The target is a DUF4242 domain-containing protein from the Terrabacteria group. Its binding site is mostly loop, notably the stretches from Ile11 to Ala22 and Ser45 to Asp51, with nearby hydrophobic residues such as Met24, Ile53, Phe74 and Met78.

Target sequence: MARYLVIHTPIELEDTSVQVPARMAELARFAGAEDANPRWLKTWSPDLSDDRIFSLWDAERGAEIERVLLRFDFSTHMRMEALRVWEWGPEEVLASDTNVSVTSTE

The starting design, a three-helix minibinder of 88 residues: SAAEELREFLRLKTEILRGQVEALERAVGEAERGGASREELERLLDRVNRAVKTATSIQFMMPPDPEVEDYYRRLVGLYATVKRLLEQ

Predicted structure:
Amino acid sequence: MARYLVIHTPIELEDTSVQVPARMAELARFAGAEDANPRWLKTWSPDLSDDRIFSLWDAERGAEIERVLLRFDFSTHMRMEALRVWEWGPEEVLASDTNVSVTSTE
Amino acid sequence: SAAEELREFLRLKTEILRGQVEALERAVGEAERGGASREELERLLDRVNRAVKTATSIQFMMPPDPEVEDYYRRLVGLYATVKRLLEQ
Repeated sequence: MARYLVIHTPIELEDTSVQVPARMAELARFAGAEDANPRWLKTWSPDLSDDRIFSLWDAERGAEIERVLLRFDFSTHMRMEALRVWEWGPEEVLASDTNVSVTSTE
Repeated sequence: SAAEELREFLRLKTEILRGQVEALERAVGEAERGGASREELERLLDRVNRAVKTATSIQFMMPPDPEVEDYYRRLVGLYATVKRLLEQ
């Protein structure tokens, strides 16, 4: 199981036919469950003028995320790029320095 | 809350989309009546495509919304109109 940052970019409309809207609520139920594999964890929207969407997933491979997005009809509207990542921040940095002596409190 | 922030973000983005759709309907209507140049039509098509991208982004972030679906359908119609004018 690996962590993926997925960049979703809207593609240009190449057909004039009516397209089925993306099935976001169904995706949330299917991929948002705690035991889902692949699992959708969260999403960020950038500035109002940027139509890209960034989502965070757990999956064995990026291709499995792509397969789910295809199943829910996102591939005809959004291009995806899945980047394997891992998260860390100040808490993880500070935890790696765990040999620091316990400071007496007053 | 995060849910309230998402709803406000989507509301603001939908207002932007509404403005784009209304402006494009006026511009395409004028082009259709006034005989716009090829360059003007190509710029209109680019604007329609950008608005479609905005509508797509909103629909990706939320459950089906009749208002946004209406905007999307209207943009598809405008796209078809501008494409037809370019091919005359």

Every structure and binding outcome here rests on computational prediction, not measurement. Each step modifies the template, meaning the best design so far, and is compared with it. Changed residues belong to the binder, and the residues they contact belong to the target.

Step 1 puts phenylalanine in place of Leu12, which touches Leu48, and serine in place of both Phe60 and Tyr72. Phe60 sits against His8, Met24, Ile53, Phe74 and Met78, while Tyr72 hydrogen-bonds to Gln19. Predicted affinity is far lower. No reliable pose emerges, plausibly because serine cannot cover that hydrophobic patch.

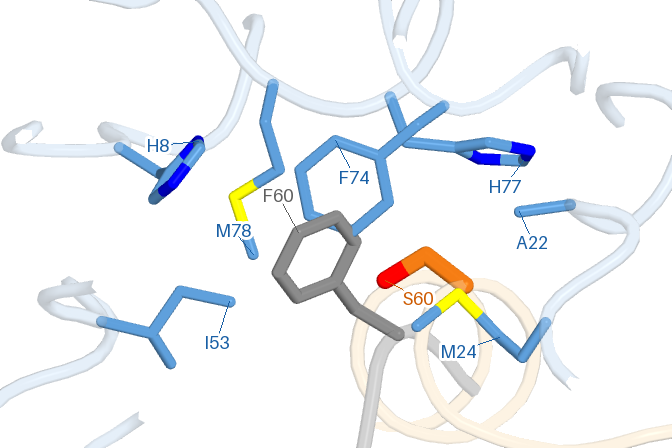
Serine in place of Phe60 near target Met24, Ile53 and Phe74, with the old side chain gray, the new one orange and target residues blue. Throughout, dashed lines are the polar contacts of just the one model drawn; some don't hold up in repeat predictions, and the text doesn't count them.

Step 2 again has serine in place of Phe60, with proline in place of Phe9 (against Ser45 and Leu48) and tyrosine in place of Lys53 (against Pro10 and Glu12). The modelled interface deteriorates sharply, leaving no dependable pose. Besides the lost hydrophobic surface, proline may disrupt the first helix.

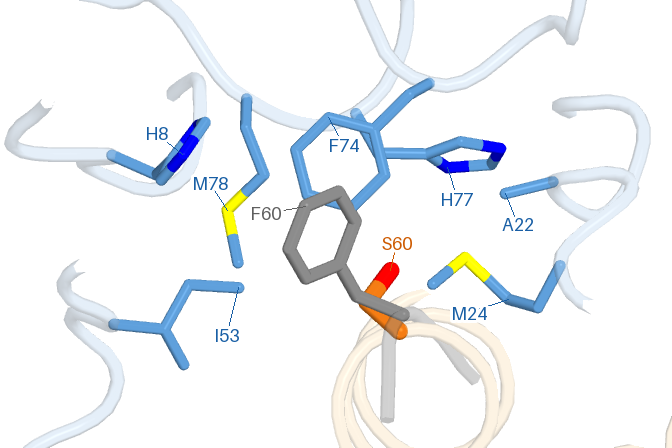
Serine in place of Phe60, with target His8, Phe74 and Met78.

In step 3, histidine goes in place of Lys13, glycine in place of Ile16 and leucine in place of Val76. The first two originals touch Leu48, Lys13 also forms a salt bridge with Asp51, and Val76 meets Thr16. This is predicted to weaken binding greatly. The placement becomes uncertain, perhaps because the first helix loses both charge and packing.

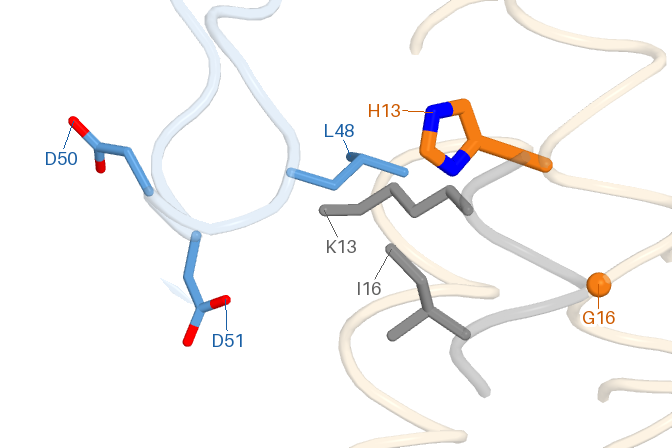
Histidine in place of Lys13 and glycine in place of Ile16, beside target Leu48 and Asp51.

Step 4 uses arginine in place of both Lys53, which lies on Pro10 and Glu12, and Tyr79, which rests on Leu13 and hydrogen-bonds to its backbone. The pair is expected to reduce affinity. Arg53 bridges to Glu12 and Arg79 keeps the hydrogen bond, but binder positions 52 and 79 stop packing against Leu13, a likely cost.

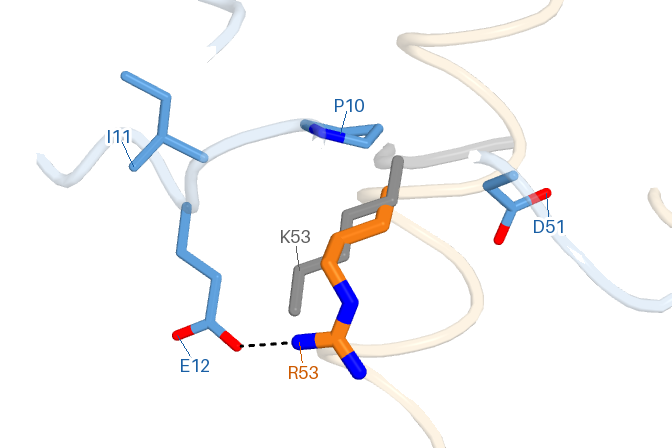
Arginine in place of Lys53, near target Pro10 and Glu12.

Step 5 tries tyrosine in place of Ser57, which hydrogen-bonds to the Asp51 backbone, and threonine in place of Tyr79, the neighbor of Leu13. These changes are predicted to be highly deleterious. No convincing complex forms; tyrosine may be too bulky at 57, and threonine too short at 79.

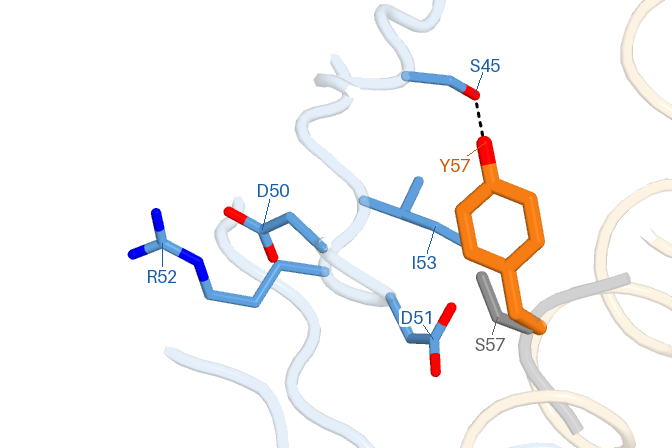
Tyrosine in place of Ser57, beside target Asp51 and Ile53.

Step 6 brings glutamine in place of Met62, which grazes Met24, and phenylalanine in place of Tyr79, still on Leu13. The modelled interface improves, and this becomes the template. Gln62 remains marginal, while Phe79 gives up the hydrogen bond and lies along Leu13, Glu14, Asp15 and Thr16. Without a hydroxyl, the ring may settle more fully against that loop.

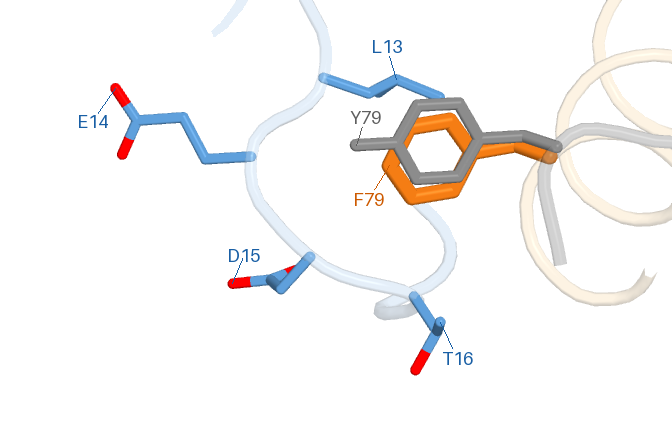
Phenylalanine in place of Tyr79, along target Leu13 to Thr16.

Step 7 puts tyrosine in place of Phe9 (along Ser45 to Leu48), glutamate in place of Lys53 (now salt-bridged to Glu12) and leucine in place of Phe79 (along Leu13 to Thr16). Predicted affinity is lower. Tyr9 gains a hydrogen bond to the Pro46 backbone, but Leu79 hardly reaches Leu13, and Glu53 sits near Asp51, where like charges probably repel.

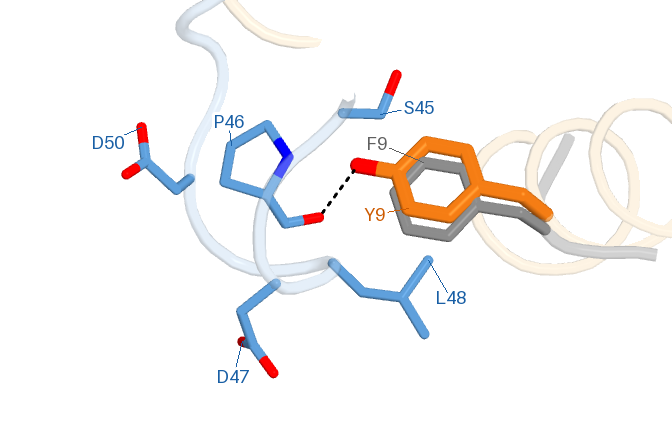
Tyrosine in place of Phe9, beside target Pro46 and Leu48.

Step 8 has glycine in place of Asn49, which touches Glu12 and hydrogen-bonds to the Leu13 backbone, and proline in place of Thr56, which meets Pro10, His77 and Met78. This is predicted to weaken binding. Gly49 makes no lasting contact and Pro56 retains only His77. Both residues also tend to destabilize helices.

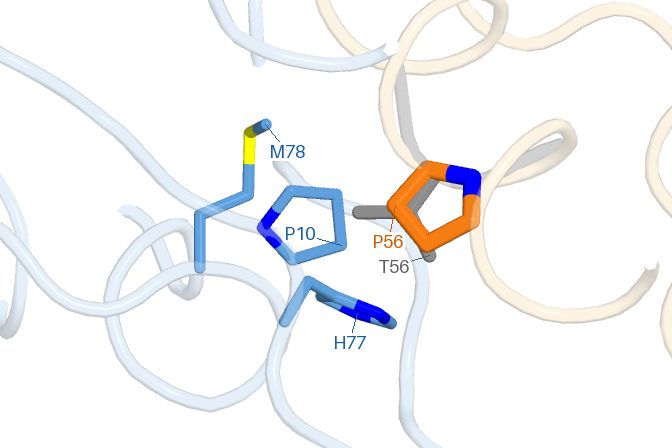
Proline in place of Thr56, near target Pro10, His77 and Met78.

Step 9 combines proline in place of Val52 (on Leu13), leucine in place of Phe60 (on the hydrophobic patch) and methionine in place of Gln62 (at the edge of Met24). Predicted affinity is much lower. Met62 drifts out of contact, but Leu60 still covers most of the patch and Pro52 still meets Leu13. Strain from proline in the second helix is therefore a reasonable suspect.

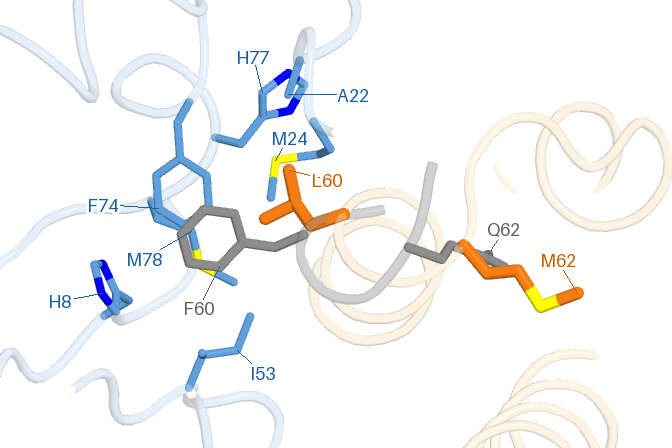
Leucine in place of Phe60 and methionine in place of Gln62, near target Met24 and Phe74.

In step 10, threonine goes in place of Lys53, the partner of Glu12, arginine in place of Glu69, which has no stable contact, and tyrosine in place of Phe79 on the Leu13 loop. The modelled interface deteriorates. Arg69 reaches Pro21, and Tyr79 regains its hydrogen bond but loses Thr16. Thr53 trades the salt bridge for a hydrogen bond to Asp51, possibly a poor exchange.

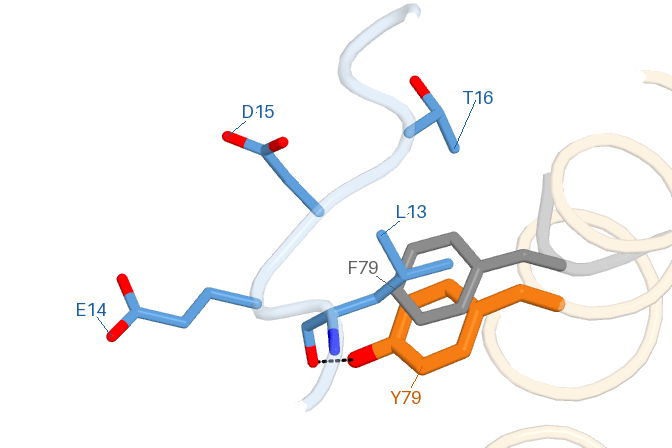
Tyrosine in place of Phe79, along target Leu13 to Thr16.

Step 11 changes three neighbors of Asp51: tyrosine in place of the salt-bridging Lys13, tyrosine in place of the peripheral Arg50, and lysine in place of the hydrogen-bonding Thr54. The set is expected to reduce affinity severely. No trustworthy pose results, though removing two positive residues and adding rings beside an acidic loop could be responsible.

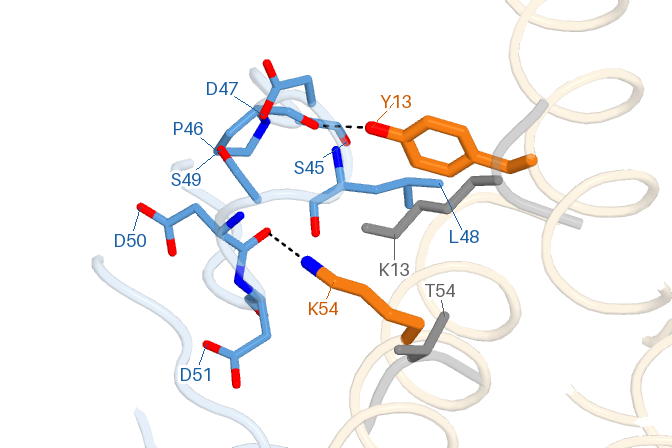
Tyrosine in place of Lys13 and lysine in place of Thr54, beside target Leu48, Asp50 and Asp51.

Step 12 puts alanine in place of Gln59 (on Pro21), tryptophan in place of Phe60 (on the hydrophobic patch) and isoleucine in place of Glu69 (without a steady partner). Predicted affinity is higher, so all three enter the template. Ala59 keeps Pro21, Trp60 additionally reaches target Leu69, and binder Ile69 meets Val20. Added nonpolar contact is the likely reason, though no single change can take the credit.

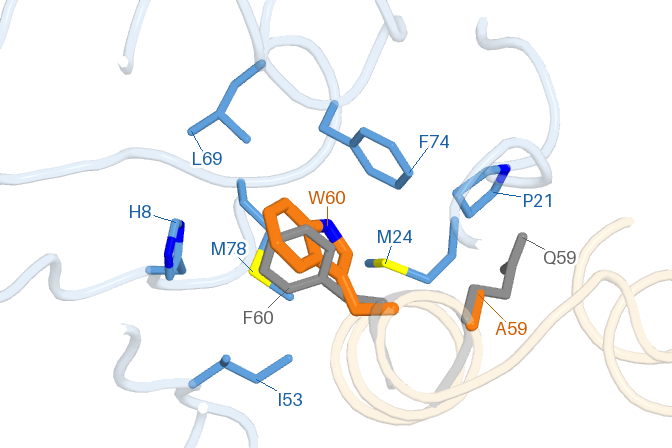
Tryptophan in place of Phe60 and alanine in place of Gln59, with target Pro21, Met24 and Leu69.

Step 13 uses arginine in place of Asn49 (bonded to the Leu13 backbone), tyrosine in place of Lys53 (bridged to Glu12) and asparagine in place of Thr56 (on Pro10, His77 and Met78). Together they are predicted to be strongly deleterious. Arg49 and Tyr53 still touch Glu12, but the hydrogen bond and salt bridge vanish, and Asn56 keeps only His77. These losses probably add up.

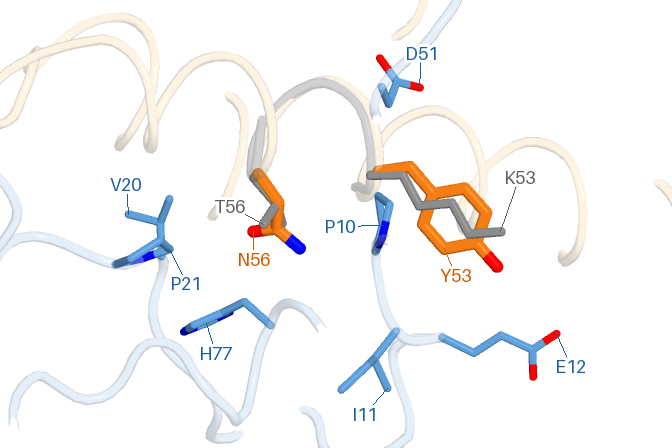
Tyrosine in place of Lys53 and asparagine in place of Thr56, near target Pro10, Glu12 and His77.

Step 14 tries aspartate in place of Ser57 (bonded to Asp51), tryptophan in place of Phe79 (along Leu13 to Asp15) and phenylalanine in place of Ala80 (skimming Thr16). The modelled interface deteriorates drastically, with no settled pose. Asp57 may repel Asp51, and two larger rings may crowd the Leu13 loop.

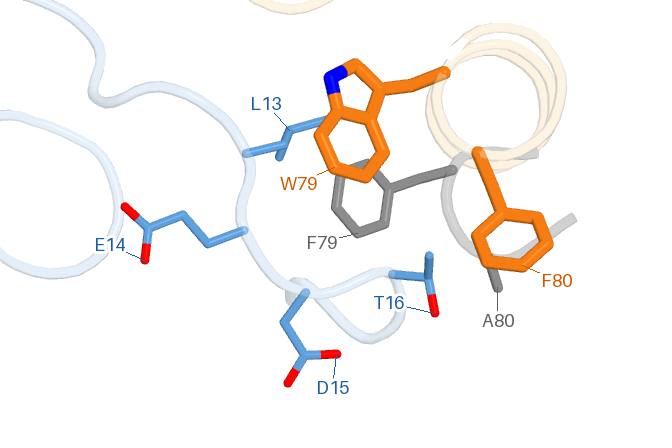
Tryptophan in place of Phe79 and phenylalanine in place of Ala80, beside target Leu13 to Thr16.

Step 15 has threonine in place of Val52, on Leu13, and arginine in place of both Lys13 and Lys53, which bridge to Asp51 and Glu12. Lys13 also hydrogen-bonds to the Leu48 and Asp50 backbones. Predicted affinity is far lower. Both salt bridges and the Leu13 packing survive, but those backbone bonds disappear, as does the one from binder Asn49. Charge alone seems insufficient.

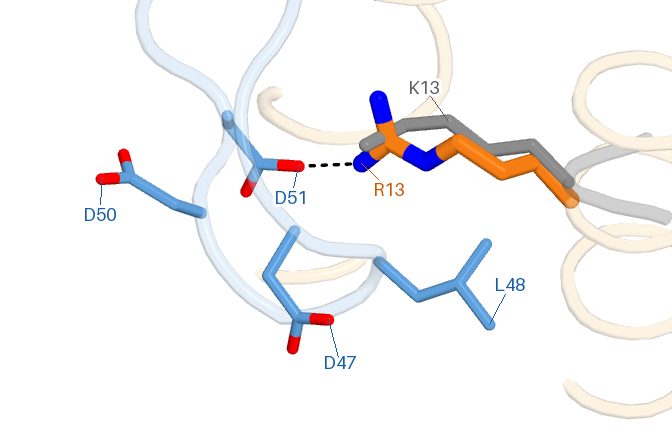
Arginine in place of Lys13, near target Leu48, Asp50 and Asp51.

Step 16 puts alanine in place of Val52 (on Leu13) and leucine in place of both Lys53 (bridged to Glu12) and Arg73 (on Val20). This is expected to reduce affinity. Ala52 keeps its contact, while Leu73 only brushes Val18. Leu53 packs without a salt bridge, and a new one between binder Lys83 and Glu14 apparently does not offset the losses.

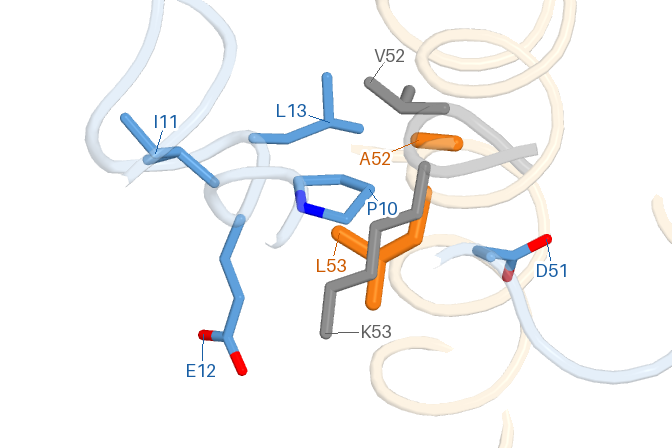
Leucine in place of Lys53 and alanine in place of Val52, beside target Pro10, Glu12 and Leu13.

Step 17 uses isoleucine in place of both Lys53 (on Pro10 and Glu12) and Thr56 (on Pro10, His77 and Met78), with alanine in place of Val76 (on Thr16). The changes are predicted to weaken binding substantially. Binder Ile53 loses Glu12, Ile56 loses Pro10, and Ala76 scarcely reaches Thr16, so the grip along this stretch probably loosens.

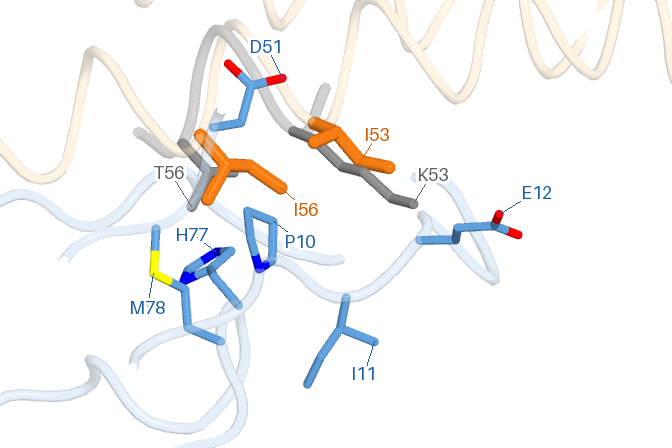
Isoleucine in place of Lys53 and Thr56, near target Pro10, Glu12 and His77.

Step 18 brings arginine in place of Thr54 (hydrogen-bonded to Asp51), valine in place of Trp60 (on the hydrophobic patch) and isoleucine in place of Val76 (on Thr16). The combination is predicted to be beneficial and becomes the template. Arg54 forms a salt bridge with Asp51, and Ile76 adds Leu13. Val60 touches only Pro21, Met24 and Phe74, so gains elsewhere may outweigh its smaller footprint, or a large ring may simply be unnecessary.

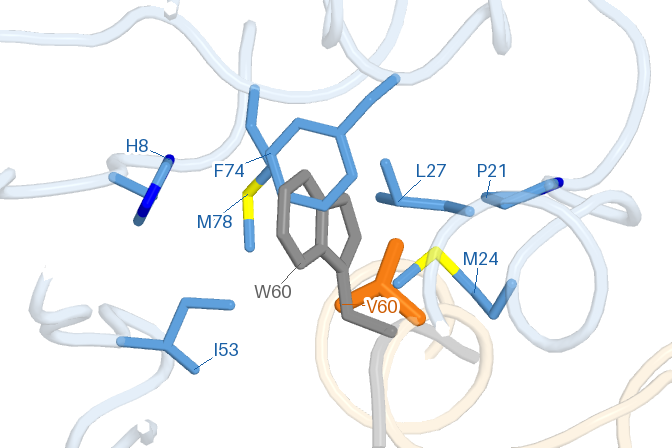
Valine in place of Trp60, near target Pro21, Met24 and Phe74.

That design is the best overall, with a confidently modelled interface and far higher predicted affinity than the start. It carries Arg54, Ala59, Val60, Gln62, Ile69, Ile76 and Phe79.

Final sequence: SAAEELREFLRLKTEILRGQVEALERAVGEAERGGASREELERLLDRVNRAVKRATSIAVMQPPDPEVIDYYRRLIGLFATVKRLLEQ

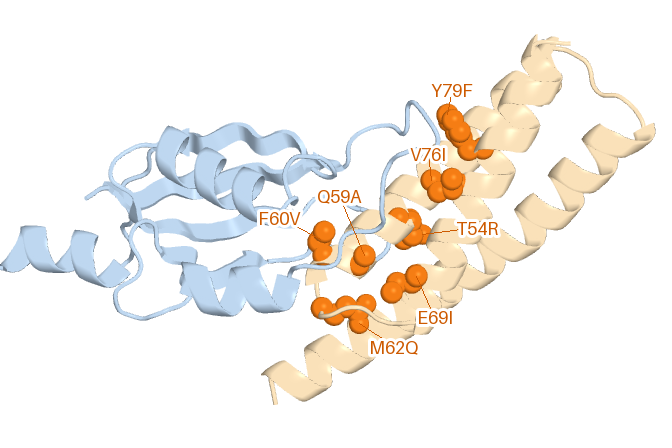
The whole final complex, with the target pale blue, the binder pale orange and side chains that differ from the start as orange spheres.

Since every step combines changes, preferences at single positions remain inferences. The predictions favor positive side chains facing the target's acidic residues: binder Lys13 and Arg54 at Asp51, and Lys53 at Glu12. They also favor nonpolar coverage, with binder Phe9, Leu12 and Ile16 around Leu48, Val52, Ile76 and Phe79 around Leu13, and Ile69 on Val20. Position 60 suits a hydrophobic residue against Met24 and Phe74, though its size can vary. Binder Asn49 and Ser57 supply compact hydrogen bonds to the target backbone, and Thr56 rests on His77.

The predictions argue against proline or glycine in the contacting helices, acidic residues near the target's Asp51, bulk at binder position 57, serine at 60, and replacing Lys13 or Lys53, even with arginine.